# Side-Chain Substitutions in an Antibody Fv Modelled Against an ABM Domain

The target was an ABM domain-containing protein from Cytophagia.

Target sequence: MTFRLNSNIPDDDFSLVNKEVGAFLQKQAGFVSRELGKVNDSTWIDVLRWQSRKHFEEAYAKSADDETVKRMSDMINFDTVLPLSFNVHPISFQ

Starting Fv, with VH and VL each numbered sequentially: VH: QVQLTESGPGLVAPSQSLSITCTVSGFSLTSNQVHWVRQPPGKGLEWLVVILGDGNTYYNSALKSRLSISKDNSKSQVFLKMNSLQTDDTAMYYCARGKTMAYWGQGTTLTVSS VL: DIELTQSPATLSVTPGDSVSLSCRASQSSFLEHHWYQQKSHESPRLLIKYVVIRDSGIPSRFSGSGSGTDFTLSINSVETEDFGMYFCQQVENEVATFGGGTKLEIK

This is the structural model for those sequences.
């Protein structure tokens, strides 16, 4: 998903809280990987990979009550959130 | 301090056209989206239209032929126009701000009656 | 376009009861499913955004769940202030749709 932060949230503060969110994610069944980065000076992108959509949905449900995920969510401007989901189709390169 | 206030004519005859204004404060219309939503008496919510910060618009397909939305960024006003009013257009009309509509006005009542 | 079917149309409960409100969509949408509360003579209030996230100031007795086309708002231990209308909403390509609503009323 892509999003912007609320006003006056430093990039480093958001990065720090997301290291803590990593502990939550590592405990979730089917979690594979996360790439958190910036598309430009103001827009972030968060790409999570899961073994299945069901694994993501179970973890997402648990995240609603996780205090670390809640602190991260409080930094996000939800007027700017664009969620996206896709299935990976491997492309072979020789 | 985000505020939205709807204003309109209150009572309009059938077949006439309507213009309702949403006056906003505490945010810029150039970077925030505003929706119009209506609610007939005793009934549910019906989403009508959105105008984005960049000026792009998206309409309820069932009503698109009768609706238009515009705004004046410098006056902090959003305008809803509706043609060919019928008695079943009688409703409370709300404007709401944000992709998730976290901020709403108090609404303005439109009665379409002869 | 999307149709949302909410059930039941009316729930009659006693304060302290736990309830679940159902919303079924005609099409799936990734996470763009939200819940609103509307008390008598008030504007709607955002409760739950993106399926599970409580908006700021929403009590923890409210929770959202679901996936695909089936979504649920749960209220654990209903309080007297919770009586009113509840609407689900789904958004697709910037076009929003509300469900028909569920009335939560005192028994």
């Amino acid at each position: 998903m892509t999003f912007r932060l609320n006003s006056n949230i430093p990039d480093d503060d958001f990065s720090l809280v997301n290291k803590e969110v990593g502990a939550f994610l590592q405990k979730q069944a089917g979690f594979v990987s996360r790439e958190l980065g910036k598309v430009n000076d103001s827009t972030w992108i968060d790409v999570l990979r899961w073994q299945s959509r069901k694994h993501f949905e179970e973890a997402y449900a648990k995240s609603a009550d996780d205090e670390t995920v809640k602190r991260m969510s409080d930094m996000i401007n939800f007027d700017t959130v664009l969620p996206l989901s896709f299935n990976v189709h491997p492309i072979s390169f020789q | 301090q985000v505020q939205l206030t709807e204003s309109g004519p209150g009572l309009v005859a059938p077949s006439q056209s309507l213009s309702i204004t949403c006056t906003v404060s505490g945010f810029s219309l150039t970077s925030n989206q505003v929706h119009w939503v209506r609610q007939p008496p005793g009934k549910g919510l019906e989403w009508l239209v959105v105008i984005l910060g960049d000026g792009n618009t998206y309409y309820n397909s069932a009503l698109k032929s009768r609706l238009s939305i515009s705004k004046d960024n410098s006056k902090s006003q959003v305008f809803l126009k509706m043609n060919s009013l019928q008695t079943d257009d009688t409703a409370m009309y709300y404007c709401a701000r944000g992709k998730t509509m976290a901020y709403w006005g108090q609404g303005t009542t439109l009665t379409v009656s002869s | 376009d999307i149709e949302l079917t909410q059930s039941p149309a009316t729930l009659s409960v006693t304060p302290g009861d736990s309830v679940s409100l159902s919303c079924r969509a005609s099409q799936s949408s990734f996470l763009e499913h939200h819940w609103y509360q509307q008390k008598s003579h008030e504007s709607p209030r955002l409760l739950i955004k993106y399926v599970v996230i409580r908006d700021s100031g929403i009590p923890s007795r409210f929770s959202g769940s679901g996936s695909g086309t089936d979504f649920t708002l749960s209220i654990n231990s209903v309080e007297t202030e919770d009586f009113g209308m509840y609407f689900c909403q789904q958004v697709e390509n910037e076009v929003a749709t509300f469900g028909g609503g569920t009335k939560l009323e005192i028994k």

All structures and effects described here were computed, and none was measured experimentally.

## 1. VL Y50F

VL Y50, in CDR-L2, lay against target F78, V81 and P83 and made a backbone hydrogen bond to target Y60. Replacing it with phenylalanine improved predicted binding, and the mutant became the working design. F50 kept these contacts, while VH T100 gained hydrogen bonds to target D79. The largely nonpolar patch may suit a ring with no hydroxyl to desolvate.

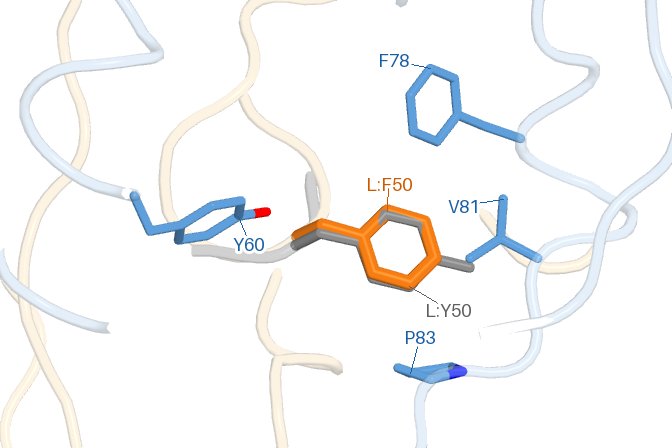
VL Y50F beside target Y60, F78, V81 and P83, with the old side chain gray, the new one orange and target residues blue. Each close-up shows one of several predicted models, with close polar atoms joined by dashes; a bond that most other predictions lack is treated as absent in the text.

## 2. VH S31D and N32Y, VL E32M

VH S31 and N32, in CDR-H1, had no stable target contacts, whereas VL E32, in CDR-L1, touched target P83. The triple mutant was expected to be a stronger binder and was carried forward.

VH Y32 hydrogen-bonded to target N77 and rested against D79, and VH D31 grazed target R4, although VH K99 and T100 each lost a hydrogen bond. VL M32 still met P83, plausibly a better partner for methionine than for a carboxylate, but no substitution could be credited individually.

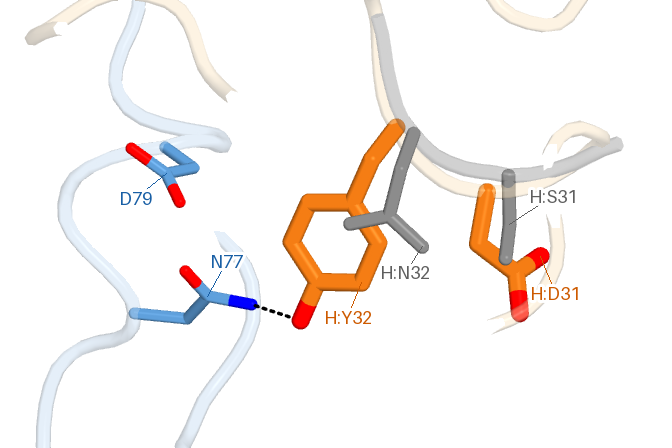
VH N32Y and S31D with target N77 and D79.

## 3. VH Y32S, VL F50Y and D55N

This mutant shortened VH Y32, which contacted target N77 and D79, restored the hydroxyl at VL 50 beside target F78, and neutralized the noncontacting VL D55. It scored below the working design. VH S32 hydrogen-bonded to target D79, but VH R97 lost its salt bridge and VH T100 its hydrogen bond to that residue. VL Y50 kept the ring's contacts and VL N55 made none. Poorer pairing of D79 may have contributed.

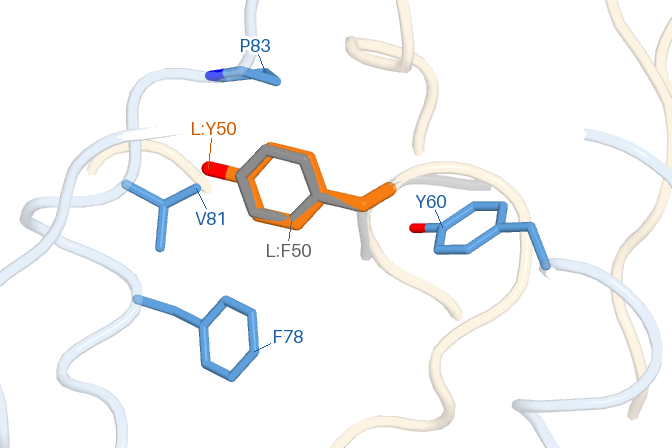
VL F50Y with target Y60, F78, V81 and P83.

## 4. VL F50Y

Here VL F50, lying against target F78, V81 and P83, alone reverted to tyrosine. Predicted binding was reduced. Y50 lost P83, and VH T100 again lost its hydrogen bond to target D79. The hydroxyl was thus costly by itself and could account for part of the preceding result.

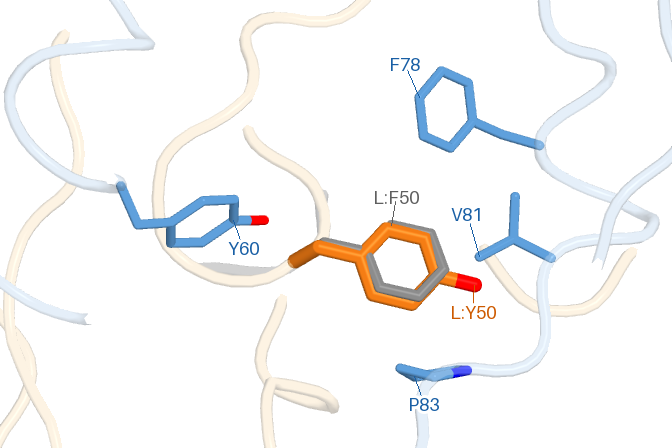
VL F50Y near target Y60, F78, V81 and P83.

## 5. VL F50I

Isoleucine replaced the same VL ring over target F78, V81 and P83. The calculation strongly disfavored this mutant. I50 retained F78, V81 and the backbone bond to target Y60 but did not reach P83. Hydrophobicity alone seemed insufficient, and the patch probably required the breadth of an aromatic ring.

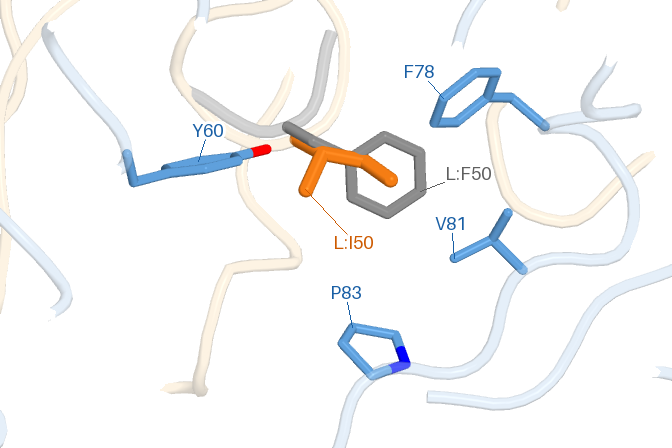
VL F50I with target Y60, F78, V81 and P83.

## 6. VH Q33R and G53E, VL H33Q and V51L

Of the residues replaced, only VL V51 in CDR-L2 reached the target, brushing Y60. The mutant was expected to be a stronger binder and became the working design.

VL L51 now sat against target Y60, while the other new residues made no steady contact. VH K99 regained a hydrogen bond to the target V81 backbone, although VH Y32 lost its bond to target N77. Leucine's longer reach was a plausible contributor, but this mutant did not isolate it.

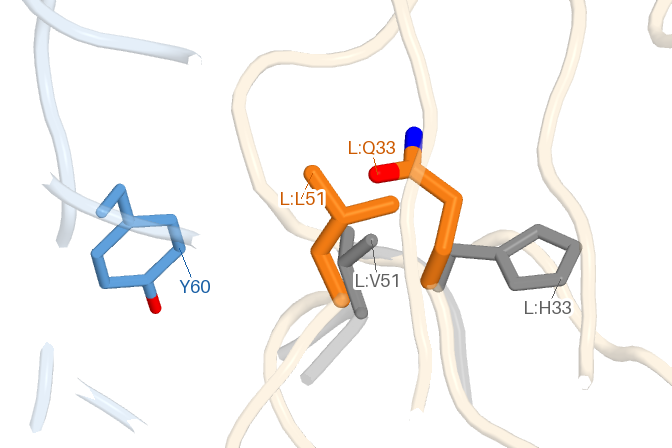
VL V51L and H33Q with target Y60.

## 7. VH R97K, G98I and T100F, VL F30I

In CDR-H3, VH R97 and G98 only skimmed target D79, while T100 hydrogen-bonded to it. VL F30, in CDR-L1, spanned target F56 and the loop residues P83, L84 and S85. With all four replaced, predicted binding fell sharply.

VH K97 and I98 had no stable contacts, and VH F100 exchanged the D79 bonds for contact with target F78. VL I30 lost target F56, and VL L51 lost Y60. Both polar pairing and aromatic packing probably suffered.

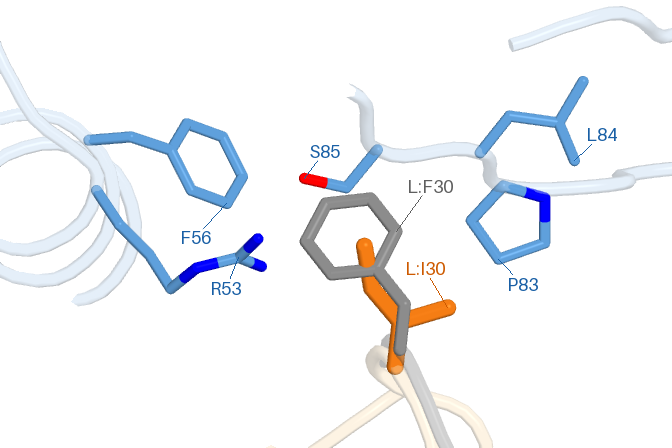
VL F30I with target R53, F56, P83, L84 and S85.

## 8. VH G98R, VL F30L and F50L

Arginine replaced VH G98 at the edge of target D79, and leucines replaced the VL rings that flanked target P83. The mutant scored far below the working design. The Fv shifted on the target, and although VH R98 formed a salt bridge with D79, VL L30 lost target F56 and VL L50 lost P83. The new charge pair apparently could not offset the poorer fit.

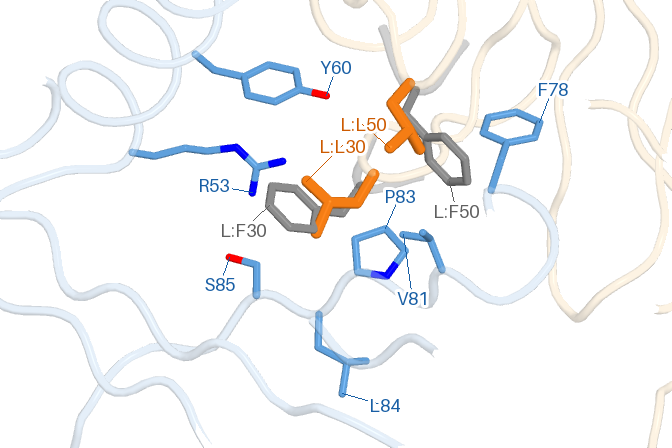
VL F30L and F50L with target R53, Y60, F78, V81, P83, L84 and S85.

## 9. VL L31M, M32E, F50Y and R54Q

VL L31 touched target F56, Y60 and P83, and VL M32 and F50 also met P83. VL R54, in CDR-L2, formed a salt bridge with D65 and a hydrogen bond to the A64 backbone in the target helix. The combined mutant was expected to be a much weaker binder.

VL Q54 made no stable contact and M31 lost P83, while E32 and Y50 kept their predecessors' contacts. Loss of the arginine's anchorage may have compounded the cost of tyrosine.

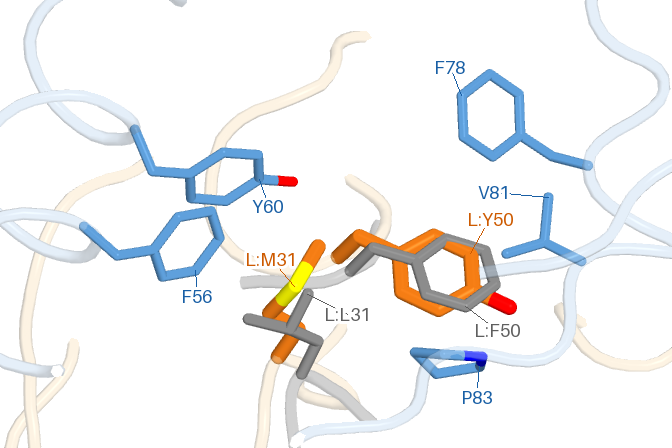
VL F50Y and L31M with target F56, Y60, F78, V81 and P83.

## 10. VH Y32P and R97K, VL F30H

VH Y32 rested against target D79, VH R97 bordered it, and VL F30 covered target F56 and P83 to S85. These substitutions together reduced predicted binding. VL H30 nevertheless kept the ring's contacts and added hydrogen bonds to target R53 and the L84 backbone. VH K97 formed a salt bridge with D79, from which VH P32 largely withdrew. The contacts did not clearly explain the decline.

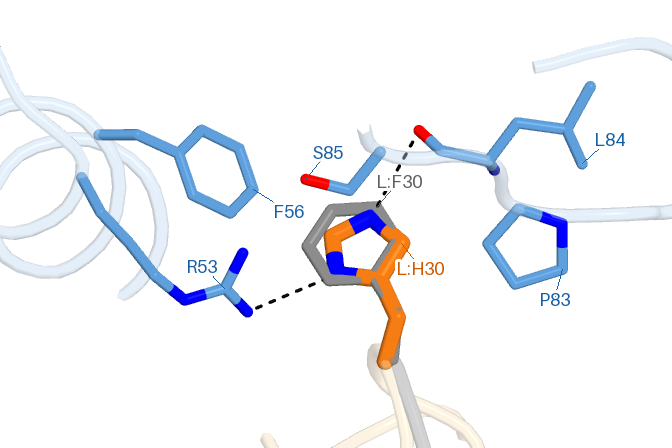
VL F30H with target R53, F56, P83, L84 and S85.

## 11. VL L31V, F50L and I53L

These substitutions altered VL L31, between target F56, Y60 and P83, and VL F50 and I53, both against target F78. The mutant was heavily disfavored by the calculation. V31 and L53 preserved their contacts, but L50 lost target V81 and P83, and VL L51 lost Y60. Given the isolated F50I result, removal of the ring was the likeliest cause.

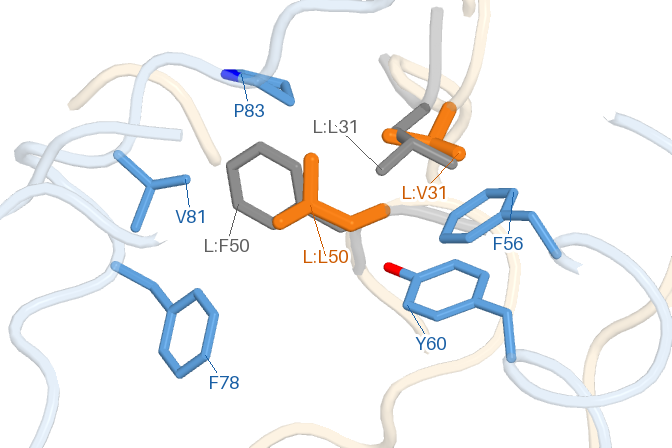
VL F50L and L31V with target F56, Y60, F78, V81 and P83.

## 12. VH R97E, VL F30N, L31A and V52L

VH R97 bordered target D79, VL F30 and L31 shared target F56 and P83, and VL V52 lay against target Y60 and A64. Replacing them greatly reduced predicted binding. The complex could not be modelled reliably, so no new contacts were assigned. Lost nonpolar surface in CDR-L1 and an acid near D79 were possible causes.

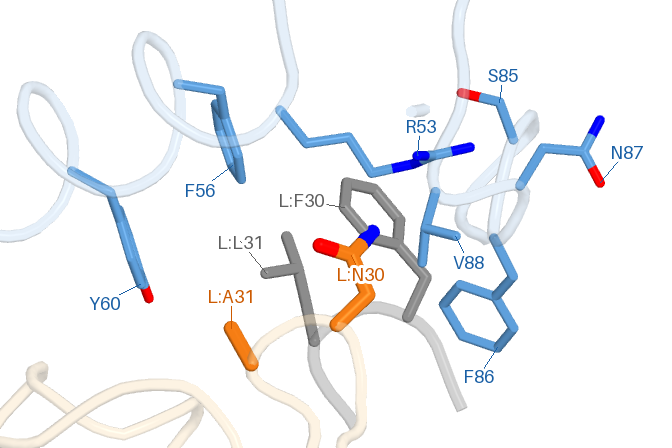
VL F30N and L31A with target R53, F56, Y60, S85, F86, N87 and V88.

## 13. VL L51V

VL L51, resting against target Y60, alone reverted to valine. The mutant scored below the working design. V51 only grazed Y60, and hydrogen bonds from VH K99 to target D79 and from VL S67 to target E57 disappeared. This supported a contribution from leucine in mutant 6, probably through its reach.

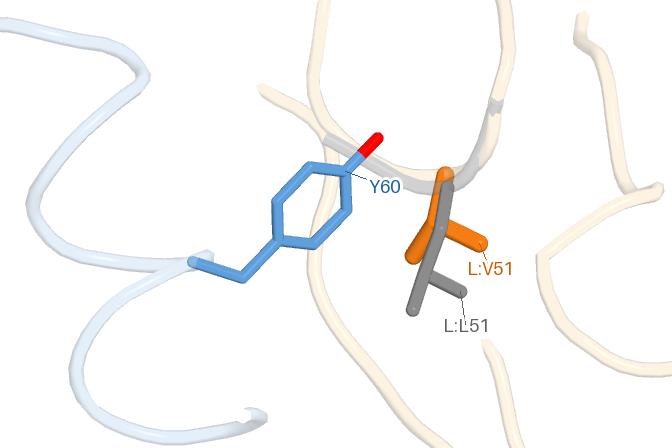
VL L51V with target Y60.

## 14. VH Y32S

VH Y32, adjoining target D79, was shortened to serine. Predicted binding was essentially unchanged. S32 had no lasting target contact, suggesting that the tyrosine contributed little in this background. The working design retained Y32.

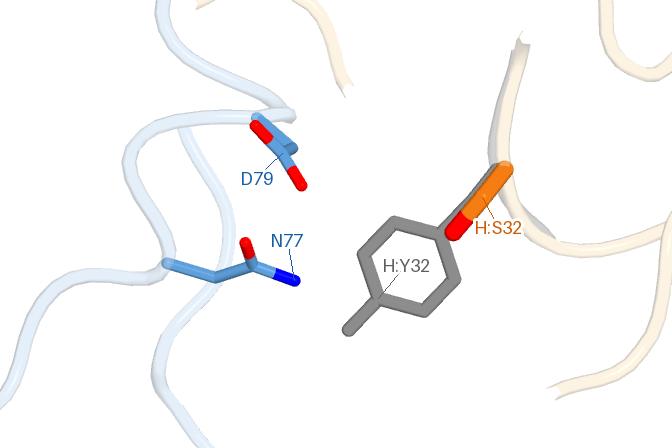
VH Y32S with target N77 and D79.

## 15. VL F50Y

Tyrosine again replaced VL F50 over target F78, V81 and P83, now beside VL L51. The mutant was expected to be a weaker binder. Y50 kept every contact and even hydrogen-bonded to the F78 backbone, while VL R54 lay near the like-charged target K70. The added bond may not have repaid the cost of desolvating the hydroxyl.

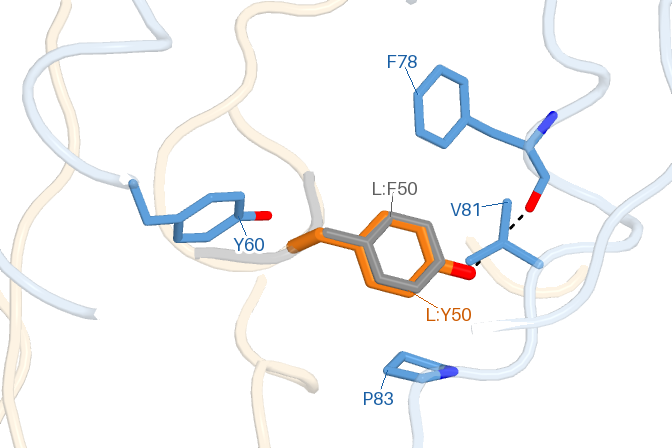
VL F50Y alongside target Y60, F78, V81 and P83.

## 16. VH G98S, VL K49G and R54G

VH G98 skimmed target D79, the framework residue VL K49 lay against target F78, and VL R54 engaged target A64 and D65. Predicted binding of the triple mutant was greatly reduced. Neither new glycine held a target contact. VH S98 hydrogen-bonded to the D79 backbone, but VH K99 lost that residue. Removing both long VL side chains probably cost packing as well as the salt bridge.

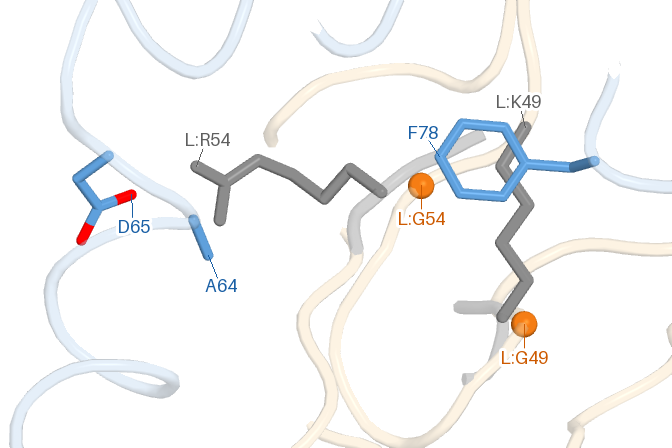
VL R54G and K49G with target A64, D65 and F78.

## 17. VH Y32H and T100H, VL F50I and V52L

VH Y32 and T100 contacted target D79, VL F50 covered target F78, V81 and P83, and VL V52 met target Y60 and A64. The calculation strongly disfavored their joint replacement.

VH H32 hydrogen-bonded to D79, H100 turned to F78, and VH K99 lost D79 and V81. VL L52 added target A61, but I50 missed P83. F50I had been very costly alone, so the other substitutions could not be judged.

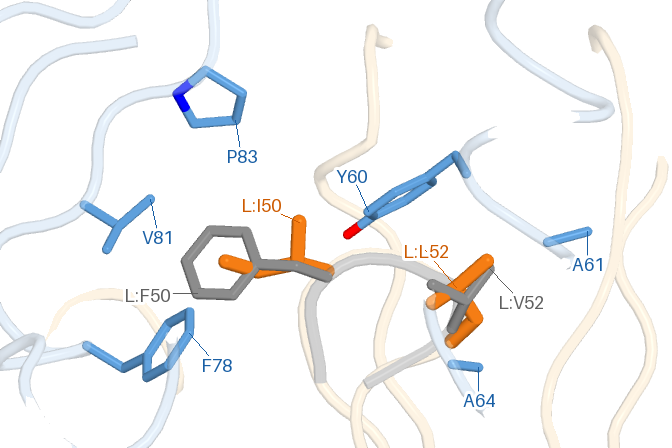
VL F50I and V52L with target Y60, A61, A64, F78, V81 and P83.

## 18. VL L51I

VL L51, against target Y60, was exchanged for its isomer. The mutant scored below the working design. Like valine, I51 made only marginal contact with Y60, and hydrogen bonds to target E57, A64 and D79 were lost. Shape seemed to matter here, since both β-branched residues fitted less well than leucine.

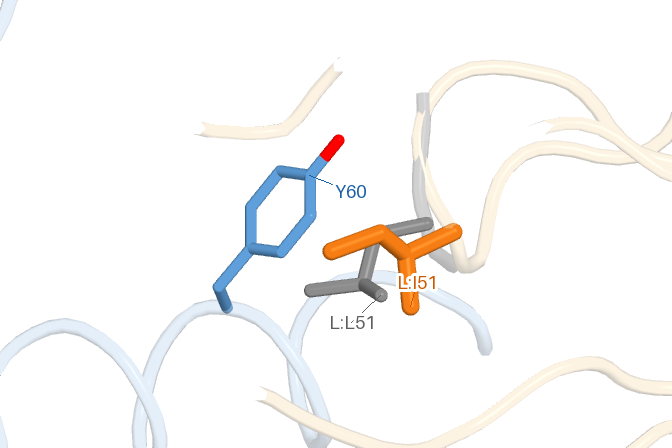
VL L51I with target Y60.

## Final Design and Requirements of the Target

The best design was mutant 6, which was expected to be a much stronger binder than the starting Fv and had a confidently modelled interface. It carried VH S31D, N32Y, Q33R and G53E with VL E32M, H33Q, Y50F and V51L.

Final sequence: VH: QVQLTESGPGLVAPSQSLSITCTVSGFSLTDYRVHWVRQPPGKGLEWLVVILEDGNTYYNSALKSRLSISKDNSKSQVFLKMNSLQTDDTAMYYCARGKTMAYWGQGTTLTVSS VL: DIELTQSPATLSVTPGDSVSLSCRASQSSFLMQHWYQQKSHESPRLLIKFLVIRDSGIPSRFSGSGSGTDFTLSINSVETEDFGMYFCQQVENEVATFGGGTKLEIK

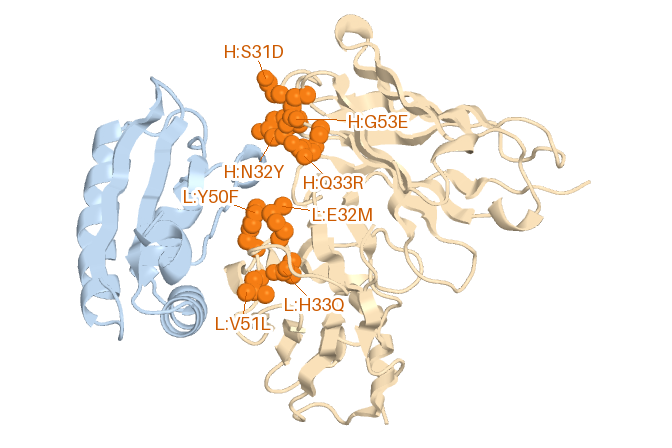
The final complex, with the target pale blue, the binder pale orange and side chains that differ from the start as orange spheres.

The predictions favored close nonpolar coverage of target F56, Y60, F78, V81 and P83, supplied by VL. Single substitutions gave the firmest evidence: VL 50 preferred phenylalanine to tyrosine and especially to isoleucine, and VL 51 preferred leucine to valine or isoleucine. Combined mutants suggested keeping an aromatic ring at VL 30, leucine at VL 31 and the long side chain of VL K49.

Around this core, the favored design paired VL R54 with target D65 and placed VH K99 and T100 where they could hydrogen-bond to target D79, whereas VH Y32 was dispensable. The calculations argued against exchanging the VL rings for aliphatic residues, removing the VL arginine, or putting bulky residues at VH 98 and 100, although the last two changes were seen only in combination. Added hydrogen bonds and salt bridges did not rescue predicted binding in mutants that had lost nonpolar fit.